Interviewer: The target is a Roadblock/LC7 domain-containing protein from a Myxococcales bacterium.

Target sequence: MGATRRLKTMRAILQKIVEETPGARGAIIMGYDGIVIERYKARGSEDFDIDTVVTEFSFRFTELRKAAESLDLGTATDIVLKMERGTMLFRGLTEEFFIVMVLGHSGQMGRGRWKLRQAVPELRAEF

Starting binder: SILIEVILFFNFGSGSSERSAERLAEALVQFLEDEDAEVDLQIYINASRSIADFPNEFAEYLREAAEENGLNIRLDVYIEYDDH

A model of the two together, with the target as the first chain:
């Protein structure tokens, strides 16, 4: 199974969850080391530098995940950062990669979280 | 000051509720990086009924630890038990 086909499948899944989440600006799969695997930007958000925005928070998300694992709190961690200008929905995908959906200030957070949760098994199958 | 909402979702296993609360409070300090912000912190815990007291004890210790670490937070903890 070719790497290019897996990337196209990942992009299609990202496109689906972004287009099905009103107010979503994009979604990105990134390694905790900052390497981007794939991304999709919503129509009208082509100028949004999702890579930079998510990278600035990736180290903070990593530290909270490590704390949860080192403290026997459990294994999976969802993190939502909600500010006046927008919302960032973080969810771990593998031990090395995570997915983030970014919403504008009017974005549908509940829908976004639901779509991310449903997409994780499909995305994990591509690793 | 700035108002920030942080929402965390955990699947809980067994552990030390006080120690876990203290370590999480310390990690939250690092996460906020000395921002002068009021933080609405919501924590959603999914747990087995076999550990019924642990999530509530954790919440109590977390409130204490957050105050001790100088976090300017409003803390809500929501616990949902898997029932199969």
């Amino acid at each position: 199974m070719g790497a290019t086909r897996r990337l196209k499948t990942m992009r299609a899944i990202l496109q689906k969850i972004v287009e099905e989440t009103p107010g979503a600006r994009g979604a990105i799969i990134m390694g905790y080391d900052g390497i981007v695997i794939e991304r999709y930007k919503a129509r009208g958000s082509e100028d949004f530098d999702i890579d930079t925005v998510v990278t600035e928070f990736s180290f903070r998300f990593t530290e909270l995940r490590k704390a949860a694992e080192s403290l026997d709190l459990g294994t999976a961690t969802d993190i939502v950062l909600k500010m006046e200008r927008g919302t960032m929905l973080f969810r771990g995908l593998t031990e090395e990669f995570f997915i983030v959906m970014v919403l504008g200030h009017s974005g549908q957070m509940g829908r976004g979280r639901w779509k991310l949760r449903q997409a994780v098994p499909e995305l994990r199958a591509e690793f | 000051s700035i108002l920030i909402e942080v929402i965390l979702f955990f699947n809980f296993g067994s552990g030390s509720s006080e120690r876990s609360a203290e370590r999480l409070a310390e990690a939250l300090v690092q996460f906020l990086e000395d921002e002068d912000a009021e933080v609405d912190l919501q924590i959603y815990i999914n747990a087995s009924r076999s550990i019924a007291d642990f999530p509530n004890e954790f919440a109590e210790y977390l409130r204490e630890a957050a105050e001790e670490n100088g976090l300017n937070i409003r803390l809500d903890v929501y616990i949902e038990y898997d029932d199969h």

Designer: All structures and binding effects here are predicted by computation rather than measured in a laboratory.

Interviewer: The first variant is I7→A + F10→W + E33→R. Binder I7 pairs with the backbone of target V80 and rests against V80 and M109, F10 contacts target A68, and E33 forms a salt bridge with target R60. True or false: predicted binding changes very little.

Designer: False; it deteriorates, and no reliable pose emerges. Alanine removes hydrophobic surface, tryptophan may crowd its site, and arginine may repel target R60, but their effects cannot be separated. The starting design remains the template for further substitutions.

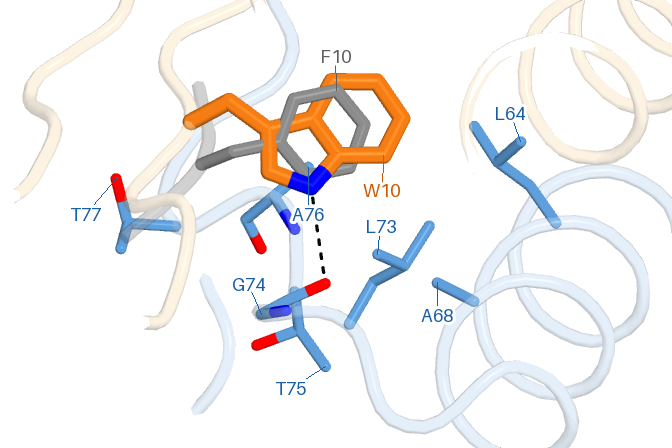
F10→W near target L64, A68 and A76, with the old side chain gray, the new one orange and target residues blue. Each close-up shows one of several predicted models, with close polar atoms joined by dashes; a bond that most other predictions lack is treated as absent in the text.

Interviewer: Say we introduce N11→D + S14→N + L28→M. Binder N11 grazes target L73 through T75, S14 grazes target D72, and L28 lies against target L64. Gain, loss or no real change?

Designer: A predicted gain, making this the template. Binder D11 forms a backbone hydrogen bond with target T75 and contacts T77. N14 stays peripheral, and M28 keeps the old contact. Binder R19 and S20 also gain bonds to target D72, though contacts with target L71 are lost. Longer strand pairing may help, but no substitution is tested alone.

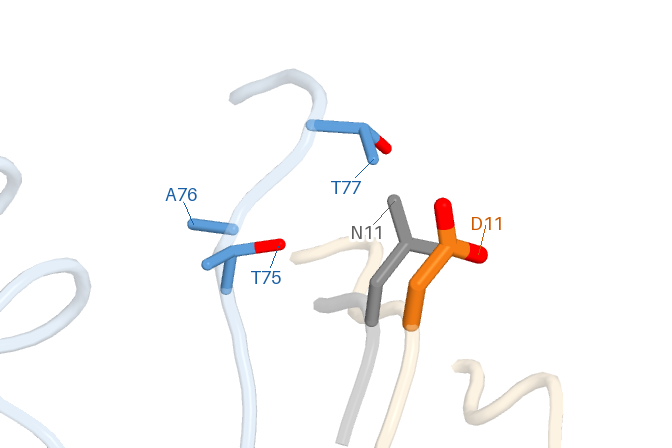
N11→D beside target T75, A76 and T77.

Interviewer: Binder E5 makes backbone and salt-bridge contacts with target K82, L8 sits against target I79, and S16's backbone bonds to target D72. Does E5→Y + L8→D + S16→N reduce the predicted hold?

Designer: Yes, greatly, and the variant is dropped. Its pose is uncertain. Plausibly, it suffers both from losing the charge that complements target K82 and from placing a charge against hydrophobic I79.

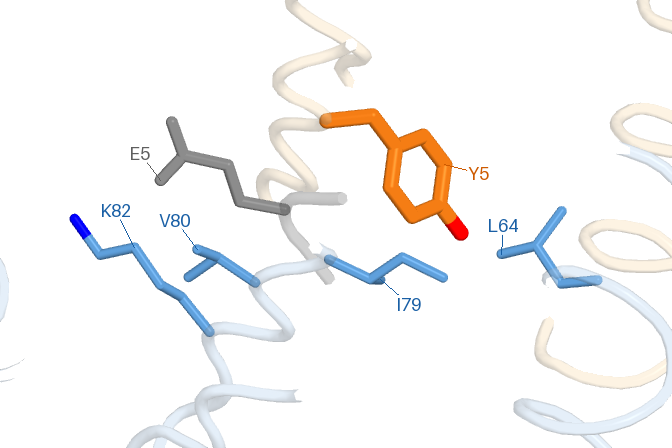
E5→Y near target V80 and K82, with the variant laid onto the earlier design's pose.

Interviewer: With binder L8 against target I79, and binder F31 against target R60 and L64, does L8→M + F31→Y represent an improvement?

Designer: No, a large predicted regression, without a dependable pose, so the template stays. Both substitutions look conservative. Tyrosine's hydroxyl might be hard to accommodate in a largely nonpolar site, though this pair cannot establish that.

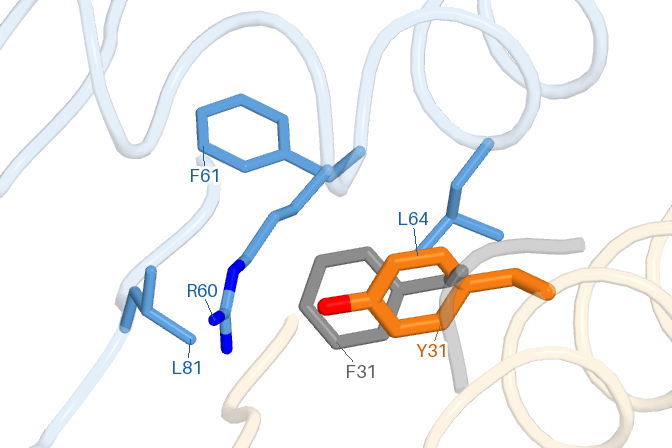
F31→Y among target R60, F61, L64 and L81.

Interviewer: Binder R23 hydrogen-bonds to the backbone of target S70, and F31 still leans on target R60 and L64. Does R23→A + F31→R hold on more tightly?

Designer: Seemingly not; its predicted grip loosens sharply, with no clear placement, and it is discarded. Alanine cannot make that side-chain bond, while arginine would bring positive charge beside target R60 and hydrophobic L64. Either could contribute.

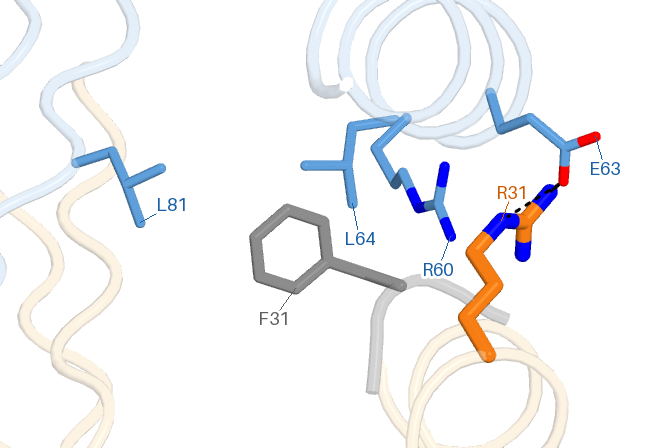
F31→R near target R60, E63, L64 and L81.

Interviewer: Binder E35, in a loop, lies against target R60 and forms a salt bridge with it. How does E35→L alter recognition?

Designer: Predicted recognition is essentially unchanged, so E35 stays. Leucine only brushes target R60, while binder D34 picks up a backbone hydrogen bond to it and other contacts come and go. This salt bridge appears dispensable, perhaps because an exposed charge pair competes with water.

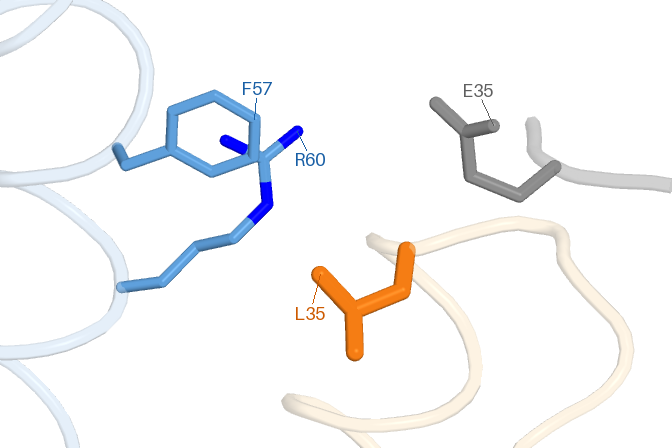
E35→L near target F57 and R60, with the old binder laid onto the new pose.

Interviewer: Binder F12 rests on target L73, N14 skims target D72 and L73, and S48 has no lasting contact. True or false: F12→I + N14→G + S48→K changes predicted binding very little.

Designer: False; it deteriorates, and the template stands. Binder I12 hardly reaches target L73, G14 remains marginal, and K48 makes no stable contact. The pose shifts, so binder E5 pairs with target V80 instead of K82. Weaker anchoring at L73 may let the strand slip.

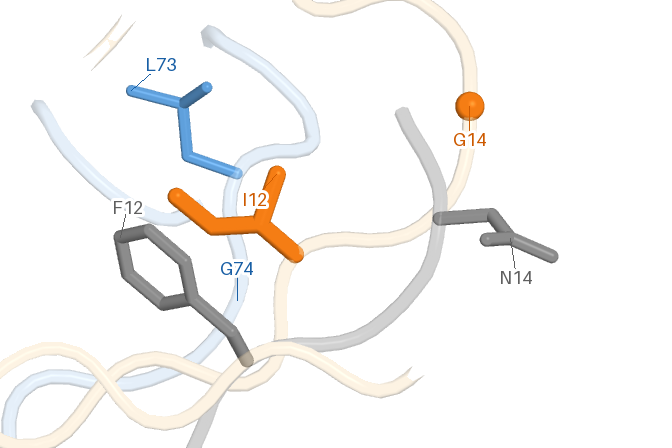
F12→I and N14→G near target L73 and G74.

Interviewer: Say we introduce E5→R + R23→Q + F31→Y. The old side chains engage target K82, the S70 backbone, and R60 and L64, respectively. Gain, loss or no real change?

Designer: A large predicted loss, with no trustworthy pose, so none is kept. Arginine would face target K82 with a like charge. Binder F31 has again been replaced in a variant that fares badly, which suggests it matters, although other substitutions always accompany it.

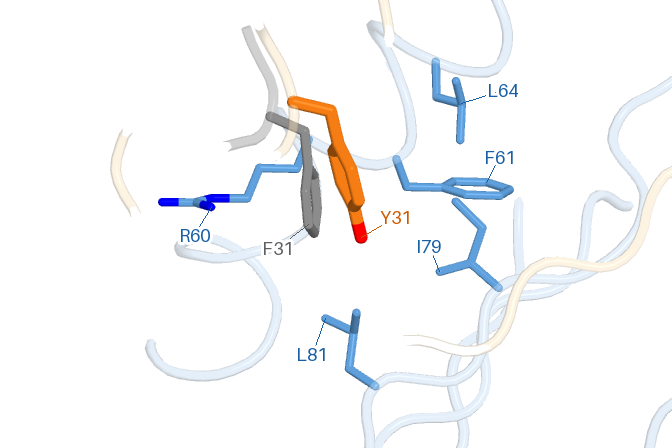
F31→Y surrounded by target R60, F61, L64, I79 and L81.

Interviewer: Binder E5 has its salt bridge to target K82, and G15 lightly touches target D72 and L73. Does E5→D + G15→A weaken the predicted hold?

Designer: Yes, so the template stays. Binder D5 keeps the backbone pairing but loses the salt bridge, probably because aspartate is shorter. A15 only grazes target D72, and binder R19 and S20 lose their bonds to that target loop. Losing glycine's flexibility could also matter.

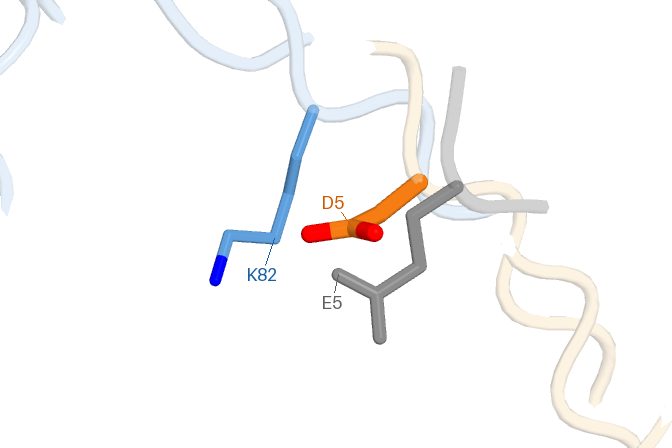
E5→D beside target K82.

Interviewer: Binder I4 makes only glancing contact with target L81, K82 and M83, while L8 contacts target I79. Is I4→T + L8→M an improvement?

Designer: Yes, a predicted improvement, and the new template. Binder T4 bonds to the backbone of target K82 through both its backbone and its hydroxyl. M8 reaches target L64 as well as I79, and binder L3 and V6 gain hydrophobic contacts, though some bonds to target D72 disappear. A better-secured strand may explain the gain. Methionine is evidently acceptable here, which shifts suspicion for the earlier L8→M + F31→Y loss toward the tyrosine.

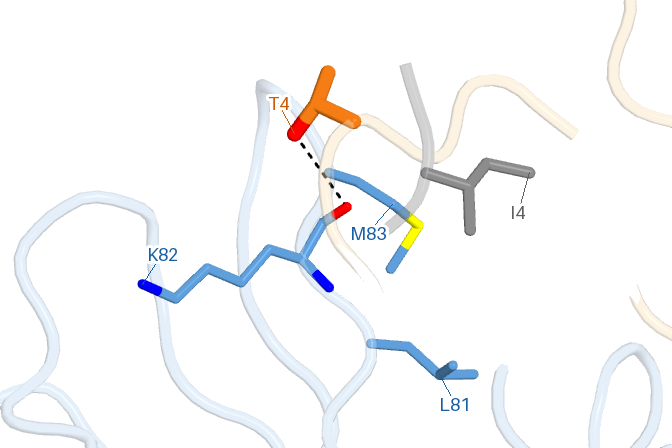
I4→T beside target L81, K82 and M83.

Interviewer: Binder A27, on the first helix, scarcely reaches target L64 and A67. Does A27→Y hold on more tightly?

Designer: Seemingly yes, in the prediction, and it becomes the template. Tyrosine lies against target E63 and L64 and hydrogen-bonds to the backbone of target R60, while binder F31 loses its own bond to that residue. The gain belongs to this single substitution, probably because the ring covers helix surface that alanine leaves open.

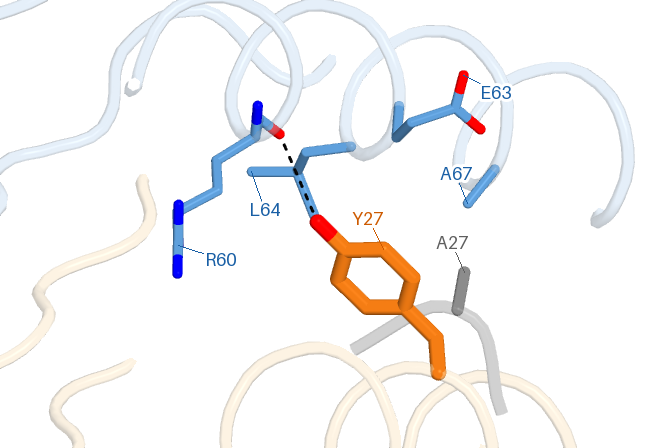
A27→Y beside target R60, E63, L64 and A67.

Interviewer: Binder F12 and S20 both contact target L73, while D34 has no persistent partner. How does F12→I + S20→K + D34→P alter recognition?

Designer: Predicted recognition worsens greatly, and the variant is set aside. Binder I12 and K20 still touch target L73, and P34 has no partner either. However, binder G13 loses its backbone bond to L73, and V6 and F10 lose hydrophobic contacts. Lysine may crowd that region or proline may strain its loop, but the cause is unresolved.

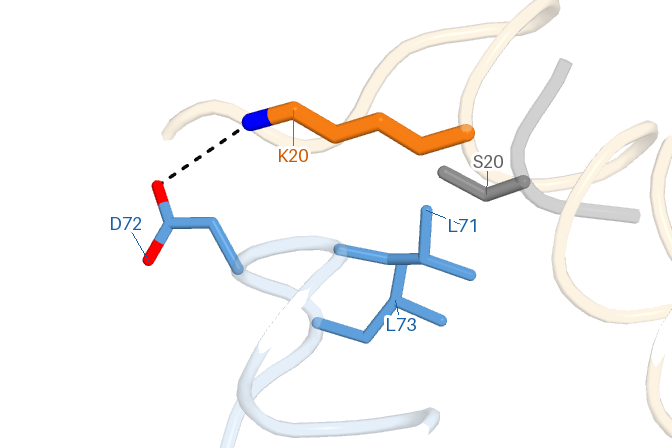
S20→K near target L71, D72 and L73.

Interviewer: True or false: F12→I alone, replacing the binder ring against target L73, changes predicted binding very little.

Designer: False; it deteriorates, so F12 stays. Isoleucine still touches target L73, but binder F58 loses contact with it, and binder D11 with target T77. The ring probably organises the surrounding packing better. This loss is smaller than the previous one, suggesting that S20→K, D34→P or both added a cost.

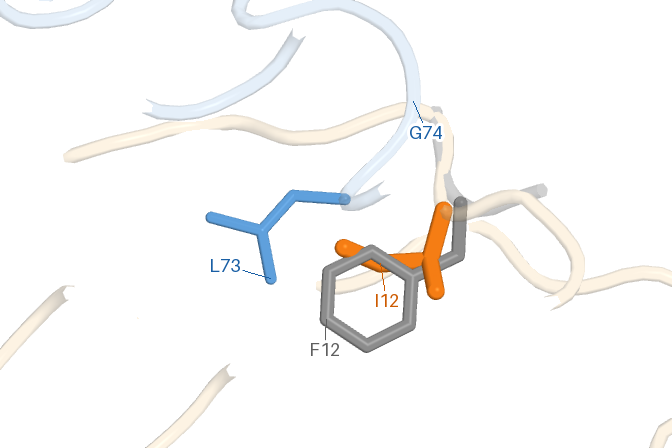
F12→I beside target L73 and G74.

Interviewer: Binder F58, on the second helix, also rests against target L73. Say we introduce F58→S. Gain, loss or no real change?

Designer: A large predicted loss, so F58 is retained. Serine has no steady contact, and binder G13 loses its backbone bond to target L73, even as binder L24 moves against that leucine. The ring likely helps enclose L73, and may support the binder's own core too.

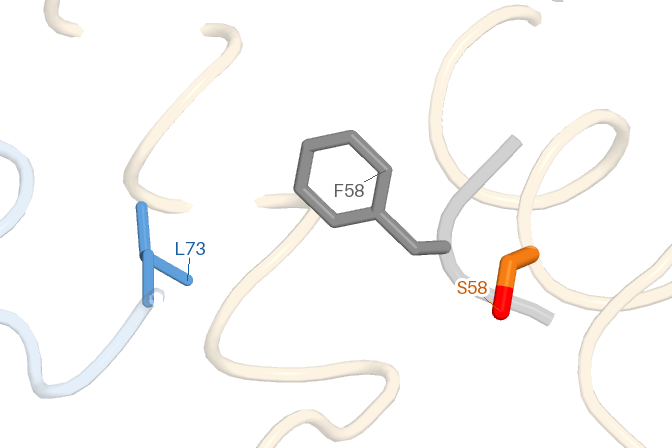
F58→S near target L73.

Interviewer: Binder G13 pairs with the backbone of target L73, and M28 now has no consistent target contact. Does G13→K + M28→I reduce the predicted hold?

Designer: No, the hold becomes firmer, and this is the new template. Binder K13 keeps the backbone bond, and I28 just brushes target L64. Binder L3 regains target F57, and L24 meets target L73. Binder Y27 moves to target A67, giving up its earlier contacts, so its hydrogen bond seems unnecessary. The substituted residues' own contacts do not explain the gain.

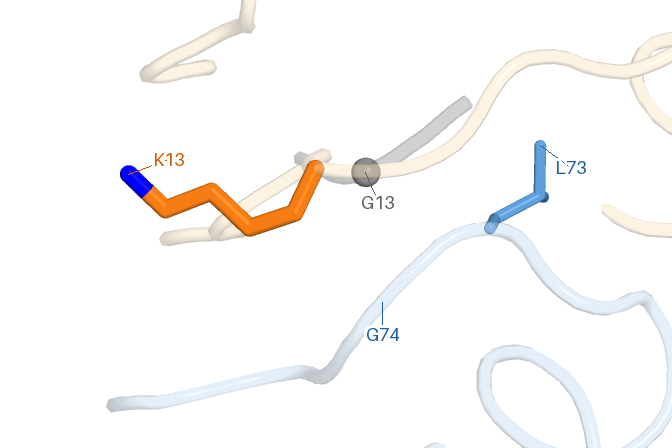
G13→K beside target L73 and G74.

Interviewer: Binder E33 has no stable target contact in this template. Does E33→D represent an improvement?

Designer: No; predicted binding is neither better nor worse, and E33 stays. Aspartate only skims target R60, while binder F12 adds contact with target G74, and binder Y27 with target L71. Shortening a peripheral acid probably matters little.

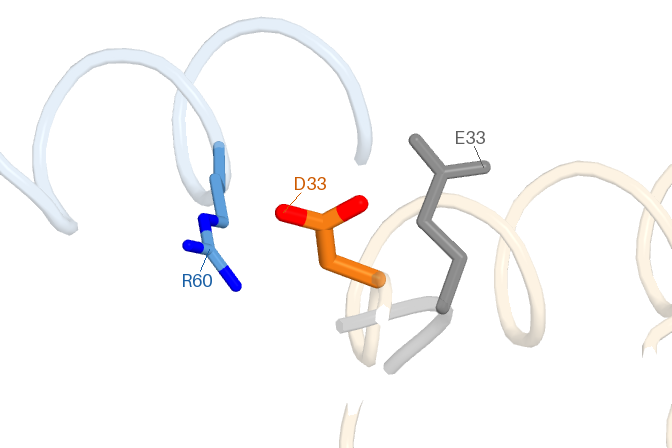
E33→D near target R60.

Interviewer: Which design comes out best overall?

Designer: The one carrying I4→T + L8→M + N11→D + G13→K + S14→N + A27→Y + L28→I. It has a confidently modelled interface and is predicted to bind far better than the start.

Final binder: SILTEVIMFFDFKNGSSERSAERLAEYIVQFLEDEDAEVDLQIYINASRSIADFPNEFAEYLREAAEENGLNIRLDVYIEYDDH

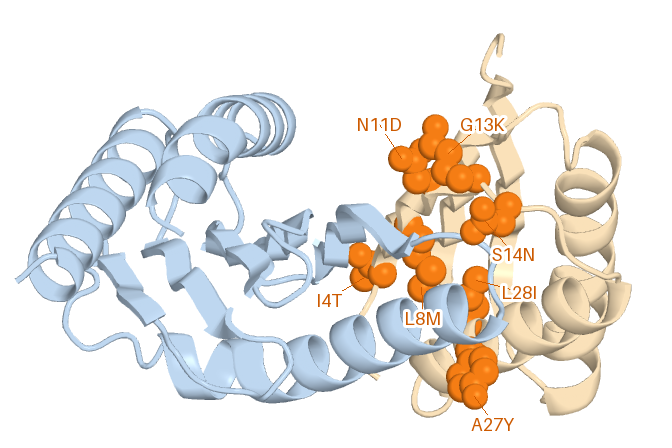
The final complex, with the target pale blue, the binder pale orange and side chains that differ from the start as orange spheres.

Interviewer: What does this target want from a binder?

Designer: The predictions favor a binder strand paired along the target's backbone from K82 to T75, continuing into a loop that bonds to L73. On that strand, they favor threonine at position 4 and glutamate at 5, both engaging target K82. Hydrophobic V6, I7, M8 and F10 cover target L64, I79, V80, L81 and M109, while binder F9 lies against target D78 and R113.

They also favor bulky nonpolar residues around target L73. Binder F12, L24 and F54 contact it in the final model, and F58 is worth keeping even without a steady contact there. On the first helix, they favor tyrosine at 27 against the target's helix, and phenylalanine at 31 against target R60, I79 and L81.

The clearest things to avoid are giving up the rings at binder positions 12 and 58. Replacing E5, putting charge at 8 and adding polarity at 31 also look unfavorable, though that evidence comes only from combined substitutions. Salt bridges from the binder's periphery to target R60 appear optional.